# Fitting a helical minibinder to an acetyltransferase

A loop tyrosine, followed directly by a proline and an aspartate, marks the site on this target, an acetyltransferase family protein from Eubacteriales. The binder is a 72-residue minibinder with two helices and a short tail. All structures and binding outcomes here are computed, and none has been tested by experiment.

Target sequence: MIKSLLENEYLIQTVTNDNHSEIKQLYDLCSDYHIMASGRIATDENVDDIFKYNEKKTIEDSLTLGIYNNDEILVGIVDIFKNYPDVGTWMIGLLLISPNERNKKLGRAVHDEIERYAVSQGANVLRIGVLKENTNGRRFWDSLGYQYVKTIKMEIENKNHNVDILIKLIMEQ

Starting binder: MEFTEEEKEILNEIGRAIKEVALAIFKNEFGGNPKKPSKEELEKIIDLLRLYYALIEEDVDKEFKKFFRYNQ

Structure prediction before any mutation:
Amino acid sequence: MIKSLLENEYLIQTVTNDNHSEIKQLYDLCSDYHIMASGRIATDENVDDIFKYNEKKTIEDSLTLGIYNNDEILVGIVDIFKNYPDVGTWMIGLLLISPNERNKKLGRAVHDEIERYAVSQGANVLRIGVLKENTNGRRFWDSLGYQYVKTIKMEIENKNHNVDILIKLIMEQ
Amino acid sequence: MEFTEEEKEILNEIGRAIKEVALAIFKNEFGGNPKKPSKEELEKIIDLLRLYYALIEEDVDKEFKKFFRYNQ
């Protein structure tokens, strides 16, 4: 999948673990988030984990997208798990944008394209989780029309978190 | 409480029916309407989806935790 965004300022395309080093560089720029989530800077294993598949996270239902600027630098990554926990629900497991990107509209533009594509593929619901301490992230998802469902407890490496689960009902306009 | 496999299947069928009703109400109320729904208008529909999630048994959380990061 390849798509231009924001008047050709950015490009969304599929990425794999062949893009490991540039994903790691993006993760390094997002160290504040990784410290919040896991208590440490990101590791190579954290990047490898995006592409680990099992009975519930299959390669056929996974969609991993990189966002590139006009200098061909990876400035964002999205990890999507289709039809989870049920048919018609798409989970966005990760949406990460470099803090060095100046265009504040990029996060919304990326999400709008994901929503459009998900609807075209028959999805009815988008589902995300946001760390309760991630107040900026919560504002982003709220601004997109996501609604609260529940809070779950989750251990990420050596840290325990409360995670708010949000959903957005989607349809063709 | 533990349910038999048959009882779990019945609960899942009820849950799926509730989800279908929630989606149908959503489409009837807001389909073809350019106006974005408010949080309050959605809350009643979201309550049905909260019930749906409570009825289905799942280990969703175990699949989230490795990749659950967000930075805007």

Each candidate adds mutations to the incumbent, the best binder so far, and is compared with it. Mutations arrive in groups, so explanations for any single one are inferences.

## 1. Positions 19, 49 and 69

With Lys19 to His, Leu49 to Tyr and Arg69 to Lys in place, the binder is predicted to bind better. In the second helix, Tyr49 keeps leucine's contacts with target Ile167 and Leu169 and also reaches Val125. In the tail, Lys69 trades a salt bridge to target Glu157 for a backbone hydrogen bond to Gly93 and contact with Leu94. These gains may outweigh His19 giving up the salt bridge to target Asp86. All three mutations carry forward.

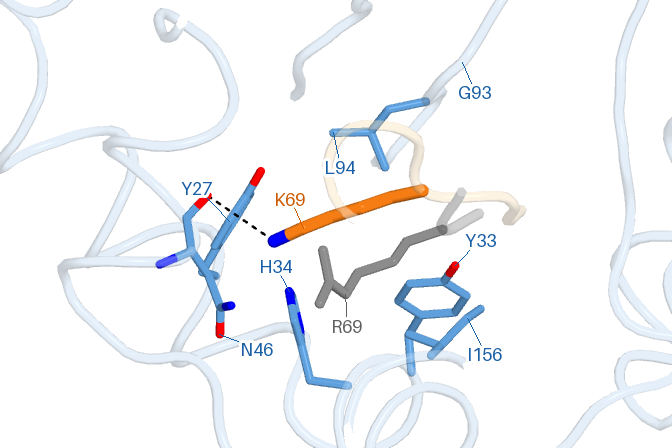
Arg69 to Lys near target Gly93 and Leu94, with the old side chain gray, the new one orange and target residues blue. Here and below, any dashes link polar atoms that lie close in one sampled model; some don't hold up in repeat predictions, and the text doesn't count them.

## 2. Positions 27, 65 and 71

The mutant carrying Lys27 to Ser, Lys65 to Ile and Asn71 to Tyr has greatly diminished predicted binding. Ser27 loses a marginal contact, and Ile65 meets target Met154 as lysine did. Tyr71 keeps target Leu96 but exchanges Leu95 for Tyr33. The ring may be too bulky here, since the binder moves and its Phe26 leaves target Ile170. The incumbent stays.

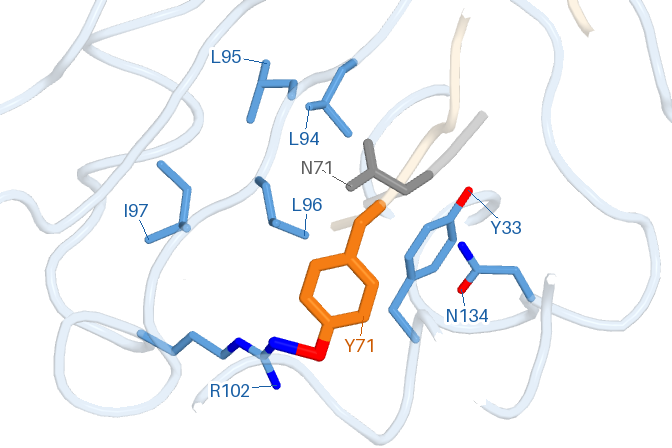
Asn71 to Tyr beside target Tyr33, Leu95 and Leu96.

## 3. Positions 26, 58 and 72

When Phe26 to Ile, Glu58 to Asp and Gln72 to Tyr are introduced, the modeled complex is weaker. Phe26 covers target Leu169, Ile170 and Met171, whereas the smaller isoleucine only grazes Asn124 and Leu169. Asp58, shorter than glutamate, loses the salt bridges to target Arg127 and Lys150. Tyr72 loses target Phe140. Each mutation gives something up, the binder repositions, and none is kept.

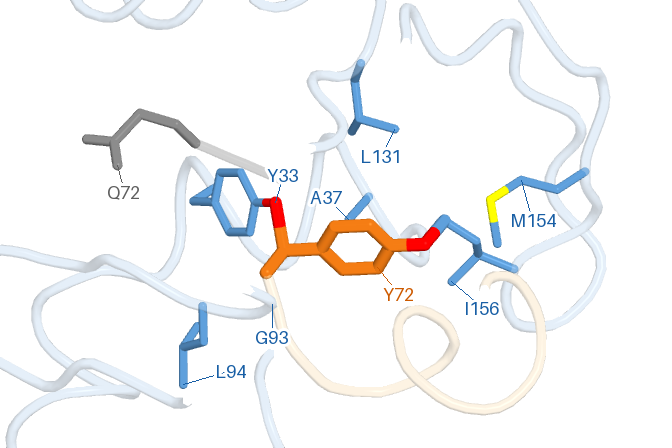
Gln72 to Tyr near target Tyr33, Leu94 and Ile156, with the old binder overlaid on the new pose.

## 4. Positions 19, 58 and 64

Given His19 to Phe, Glu58 to Lys and Phe64 to Leu, predicted binding drops sharply. Phe19 finds target Val125, but reversing the charge at 58 removes the salt bridges to target Arg127 and Lys150. In the shifted complex, binder Glu57 takes over those partners, so charge may be only part of the problem. The incumbent's Phe64 nestles among target Lys56, Lys57, Phe81 and Tyr84, while Leu64 reaches only Met91. The candidate is dropped.

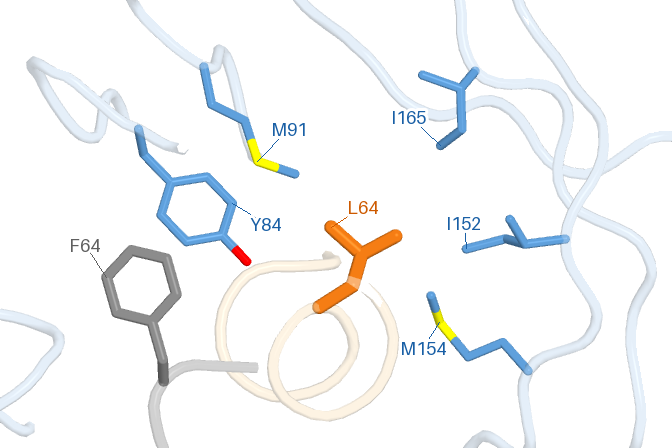
Phe64 to Leu near target Tyr84, Met91 and Ile152, with the old binder overlaid on the new pose.

## 5. Positions 56, 59 and 61

On this prediction, Ile56 to Met, Asp59 to Ala and Asp61 to Glu would make binding far weaker. The candidate cannot be placed reliably, so its contacts are unknown. In the incumbent, Ile56 rests against target Pro85, and both aspartates pair with target Lys56. Disturbing this stretch of the second helix may unseat it. The incumbent holds.

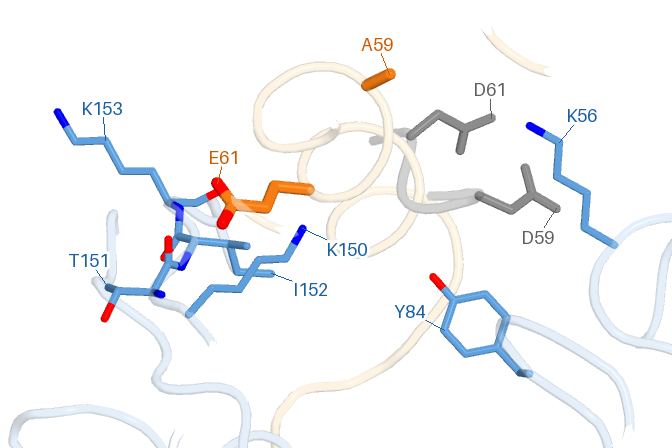
Asp61 to Glu and Asp59 to Ala near target Lys56 and Lys150, with the candidate overlaid on the earlier pose.

## 6. Positions 57, 59 and 66

The variant with Glu57 to Gly, Asp59 to Glu and Lys66 to Phe shows a gain in predicted affinity. Lys66 only brushes target Asp49, whereas Phe66 lies against target Lys56, plausibly replacing like charges with a nonpolar contact along the lysine's stem. Gly57 skims target Lys150, and Glu59 gives up aspartate's salt bridge to Lys56. The binder resettles, with its Val60 hydrogen bonding through the backbone to target Tyr84. This becomes the incumbent.

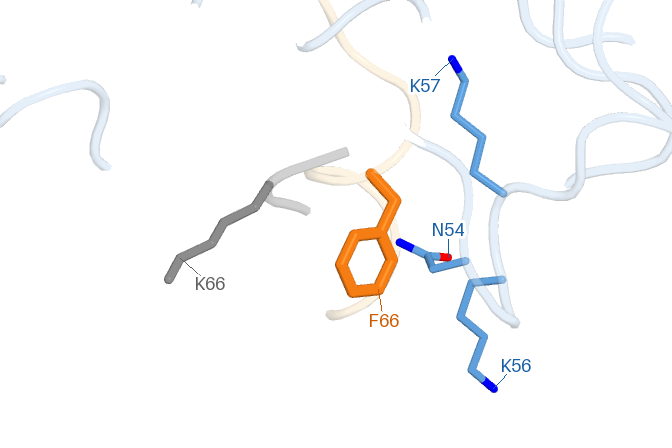
Lys66 to Phe beside target Asn54, Lys56 and Lys57, with the old binder overlaid on the new pose.

## 7. Positions 14, 37 and 51

With Ile14 to Leu, Pro37 to Ala and Leu51 to Ile, the binder plausibly binds better, according to the model. None of these positions holds a lasting target contact, before or after. The effect may be indirect, through the loop between the helices: binder Gly32 gains a backbone hydrogen bond to target Glu172, and binder Pro34 meets Ile170 and Met171. Binder Phe26 and Phe30 release Met171. The mutations are retained.

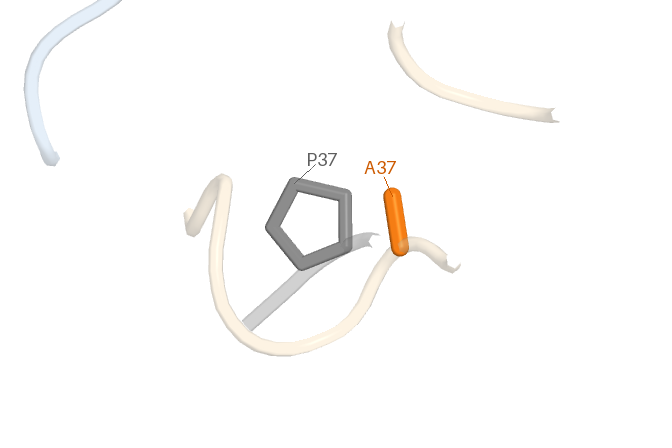
Pro37 to Ala, with no target residue close enough to draw.

## 8. Positions 42, 52 and 67

For the mutant with Leu42 to Ile, Tyr52 to Trp and Phe67 to Asn, computed binding is much diminished. Ile42 preserves contact with target Leu169. Trp52 lies against target Pro85 and Asp86 but loses tyrosine's hydrogen bond to Asp86. In the incumbent, Phe67 now fills the niche formed by target Lys56, Lys57, Phe81 and Tyr84. Asparagine offers only a hydrogen bond to Lys57, probably a poor return for so much lost nonpolar surface. The binder shifts, and the mutations are discarded.

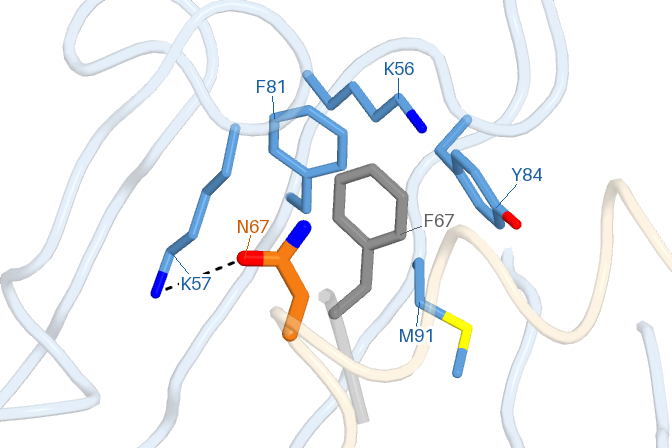
Phe67 to Asn among target Lys56, Lys57, Phe81 and Tyr84.

## 9. Positions 32, 68 and 69

When Gly32 to Arg, Phe68 to Gln and Lys69 to Tyr are introduced, the predicted complex is far weaker. Arg32 exchanges the backbone bond to target Glu172 for a hydrogen bond to Ala123. Gln68 abandons phenylalanine's seat against target Gly129, Leu131, Met154 and Val163, and Tyr69 loses the bonds to target Asp49 and Gly93. The displaced tail finds other partners, including target Tyr33, but these apparently cannot compensate. The incumbent remains.

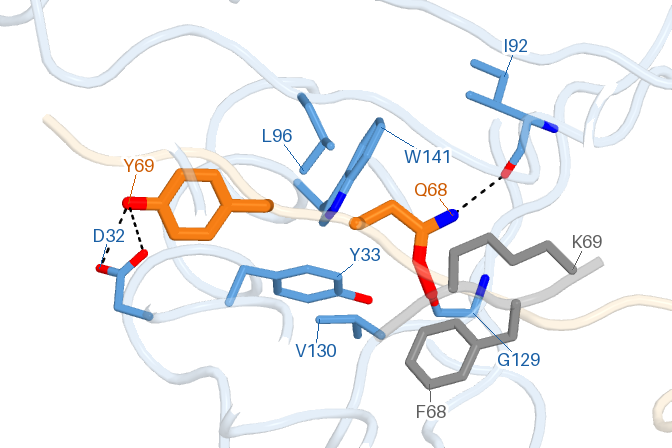
Phe68 to Gln and Lys69 to Tyr near target Asp32, Tyr33 and Trp141, with the old binder overlaid on the new pose.

## 10. Positions 19, 43 and 66

Given His19 to Lys, Glu43 to Leu and Phe66 to Leu, modeled binding rises. The returning Lys19 restores the salt bridge to target Asp86, suggesting that histidine was only a passenger in the first candidate. Leu43 makes fuller contact with target Gln147 than glutamate did. Leu66 still lies against target Lys56, so a ring seems unnecessary there. Binder Tyr70 and Asn71 also gain hydrogen bonds to the target backbone at Gly93 and Leu94, respectively. This candidate takes over.

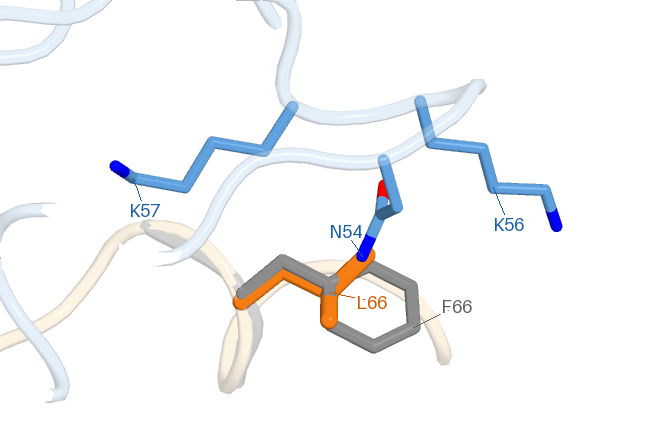
Phe66 to Leu beside target Asn54, Lys56 and Lys57.

## 11. Positions 32, 34 and 64

On this prediction, Gly32 to His, Pro34 to His and Phe64 to Tyr would make binding much weaker. Neither histidine engages the target, so the loop loses its hold on target Ile170, Met171 and Glu172. Phe64 by now sits among target Tyr84, Met91, Ile152, Met154, Val163 and Ile165. Tyrosine keeps much of that pocket and hydrogen bonds to the Gly129 backbone, but loses Tyr84 and Val163. Either the loop or the pocket could account for the loss. Nothing carries forward.

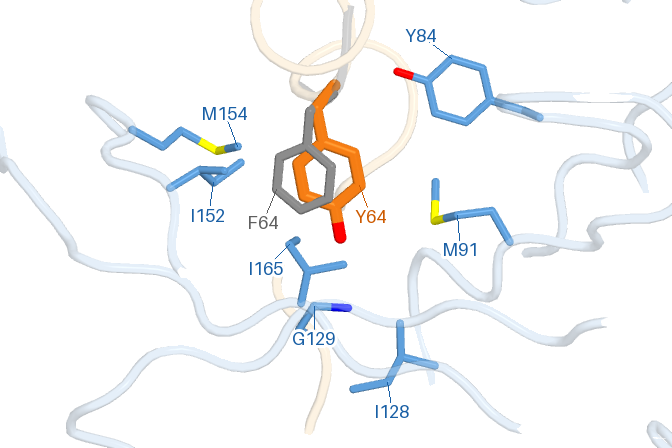
Phe64 to Tyr among target Met91, Gly129, Ile152 and Ile165.

## 12. Positions 46, 50 and 68

The variant with Ile46 to Val, Arg50 to Leu and Phe68 to Gln shows a large loss of predicted affinity. The shorter Val46 keeps target Gln147 and meets Val149, but misses Ile167 and Leu169. Leu50 cannot supply arginine's hydrogen bond to the target Tyr148 backbone. Gln68 again leaves target Leu131, Met154 and Val163, consistent with that surface preferring a large nonpolar partner. The binder moves, its connecting loop loses contacts, and the incumbent stands.

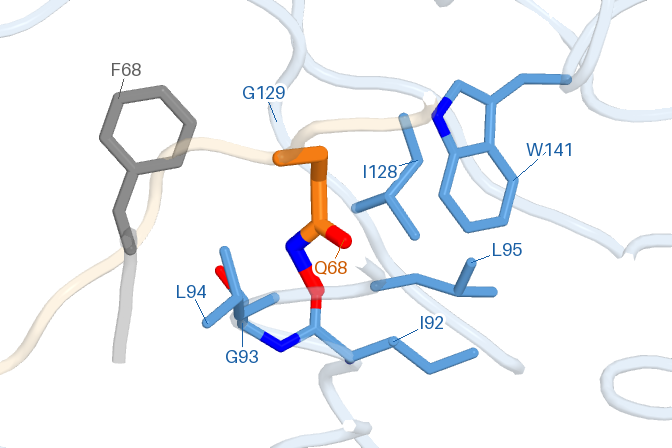
Phe68 to Gln near target Gly93, Gly129 and Trp141, with the old binder overlaid on the new pose.

## 13. Positions 64, 69 and 70

With Phe64 to Leu, Lys69 to Met and Tyr70 to Trp in place, the binder is expected to bind worse. Leu64 leaves the target's Met91 pocket for the niche around Phe81. Uncharged Met69 loses the salt bridge to target Asp49 and the backbone bond to Gly93. Trp70 moves from target Tyr33, Ala37 and Ile156 to Leu95, Leu96 and Ile97. The whole end of the binder rearranges, apparently into a poorer fit, and the candidate is set aside.

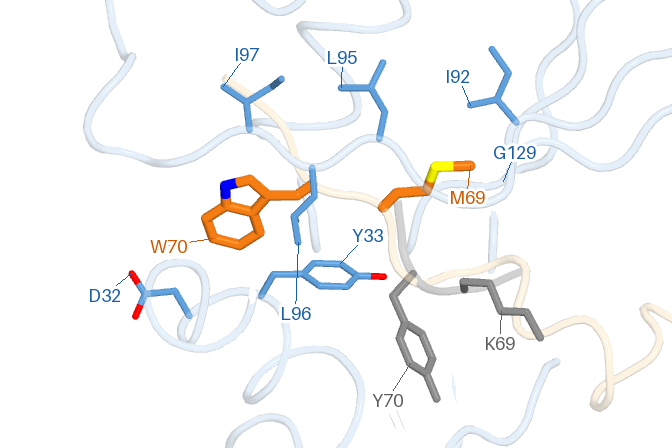
Tyr70 to Trp and Lys69 to Met near target Tyr33, Leu95 and Leu96, with the old binder overlaid on the new pose.

## 14. Positions 45, 63 and 64

The mutant carrying Ile45 to Lys, Glu63 to Leu and Phe64 to Ile has severely diminished predicted binding. No trustworthy placement emerges, so only the old contacts offer clues. The mutations put a charge where Ile45 meets target Leu169, remove the acid that pairs with target Lys56, and take the ring out of the Met91 pocket. The incumbent is unchanged.

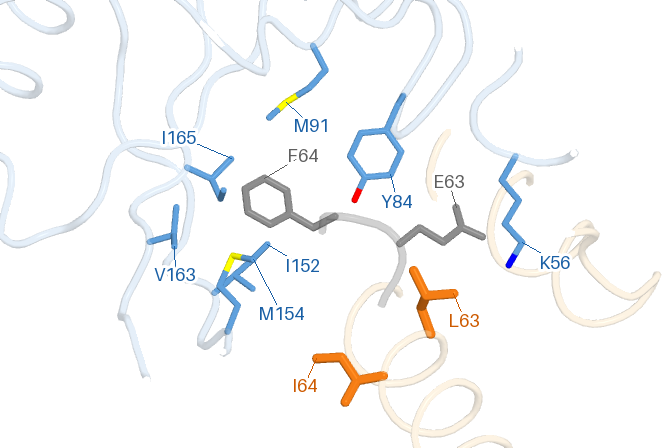
Phe64 to Ile and Glu63 to Leu near target Lys56, Tyr84 and Met91, with the candidate overlaid on the earlier pose.

## 15. Positions 50, 67 and 70

When Arg50 to Thr, Phe67 to Ile and Tyr70 to Ser are introduced, the computed complex is far weaker. Thr50 loses the hydrogen bond to target Tyr148. Ile67 retains target Phe81 and Tyr84 but not Lys56 or Lys57, and Ser70 keeps only target Tyr33. Neighboring binder Lys69 also loses its bonds to target Asp49 and Gly93. Smaller side chains seem unable to span these surfaces, and none is adopted.

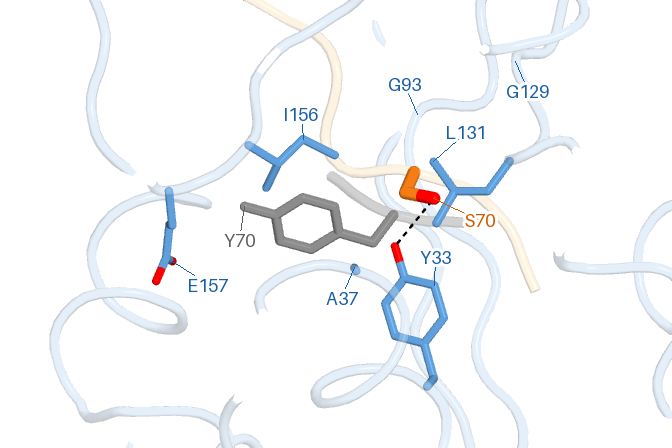
Tyr70 to Ser near target Tyr33, Ala37 and Ile156.

## 16. Positions 23, 63 and 70

Given Leu23 to Gly, Glu63 to Ser and Tyr70 to Ser, predicted binding drops. Gly23 gives up only a glancing contact with target Asn124, though glycine may loosen the first helix. Ser63 loses the salt bridge to target Lys56, and Ser70 has no stable partner. Binder Arg16 replaces Lys19 in pairing with target Asp86, which may soften the loss. The incumbent is kept.

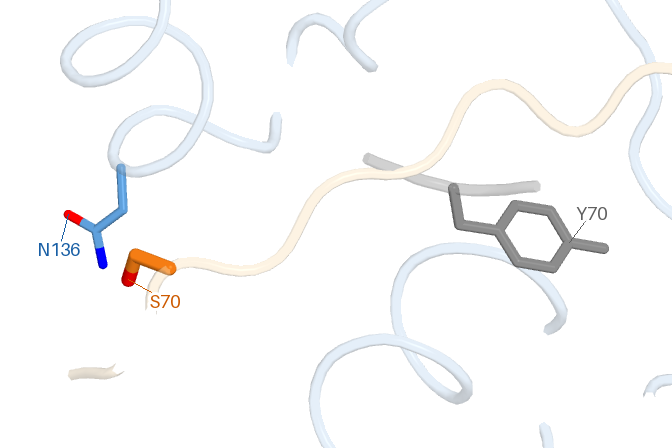
Tyr70 to Ser near target Asn136, with the old binder overlaid on the new pose.

## What the target favors

The best design is candidate 10, which builds on candidates 1, 6 and 7. Its interface is modeled with confidence, and it is predicted to bind far better than the starting binder.

Final binder: MEFTEEEKEILNELGRAIKEVALAIFKNEFGGNPKKASKEELLKIIDLYRIYYALIGEEVDKEFKLFFKYNQ

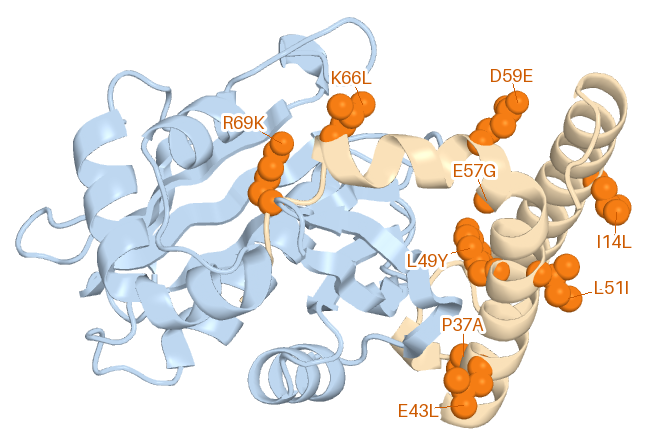
The final complex, with the target pale blue, the binder pale orange and side chains that differ from the start as orange spheres.

The predictions favor an aromatic cluster where the second helix meets the tail. Binder Phe64 fills the pocket around target Met91, Ile152 and Ile165, and Phe67 fits between target Phe81, Tyr84 and the neighboring lysines. Phe68 covers target Leu131 and Val163, while Tyr70 spans target Tyr33 and Ile156. Earlier in the helix, Ile45, Ile46, Tyr49 and Tyr53 supply nonpolar surface for target Val149, Ile167 and Leu169. Either leucine or phenylalanine at 66 suits the stem of target Lys56.

The favored polar partners are binder Lys19 and Tyr52 for target Asp86, binder Glu63 for target Lys56, binder Lys69 for target Asp49, and binder Arg50 for the target Tyr148 backbone. The tail, including Asn71, hydrogen bonds along the target strand around Gly93 to Leu95. Binder Gly32 and Pro34 hold the connecting loop against target Ile170 to Glu172.

The predictions argue against shrinking the aromatic anchors or making them polar, removing the charges at 50, 63 and 69, and adding bulk at 32, 34 or 71. These preferences come from grouped mutations, so they are firmer as a pattern than at any one position.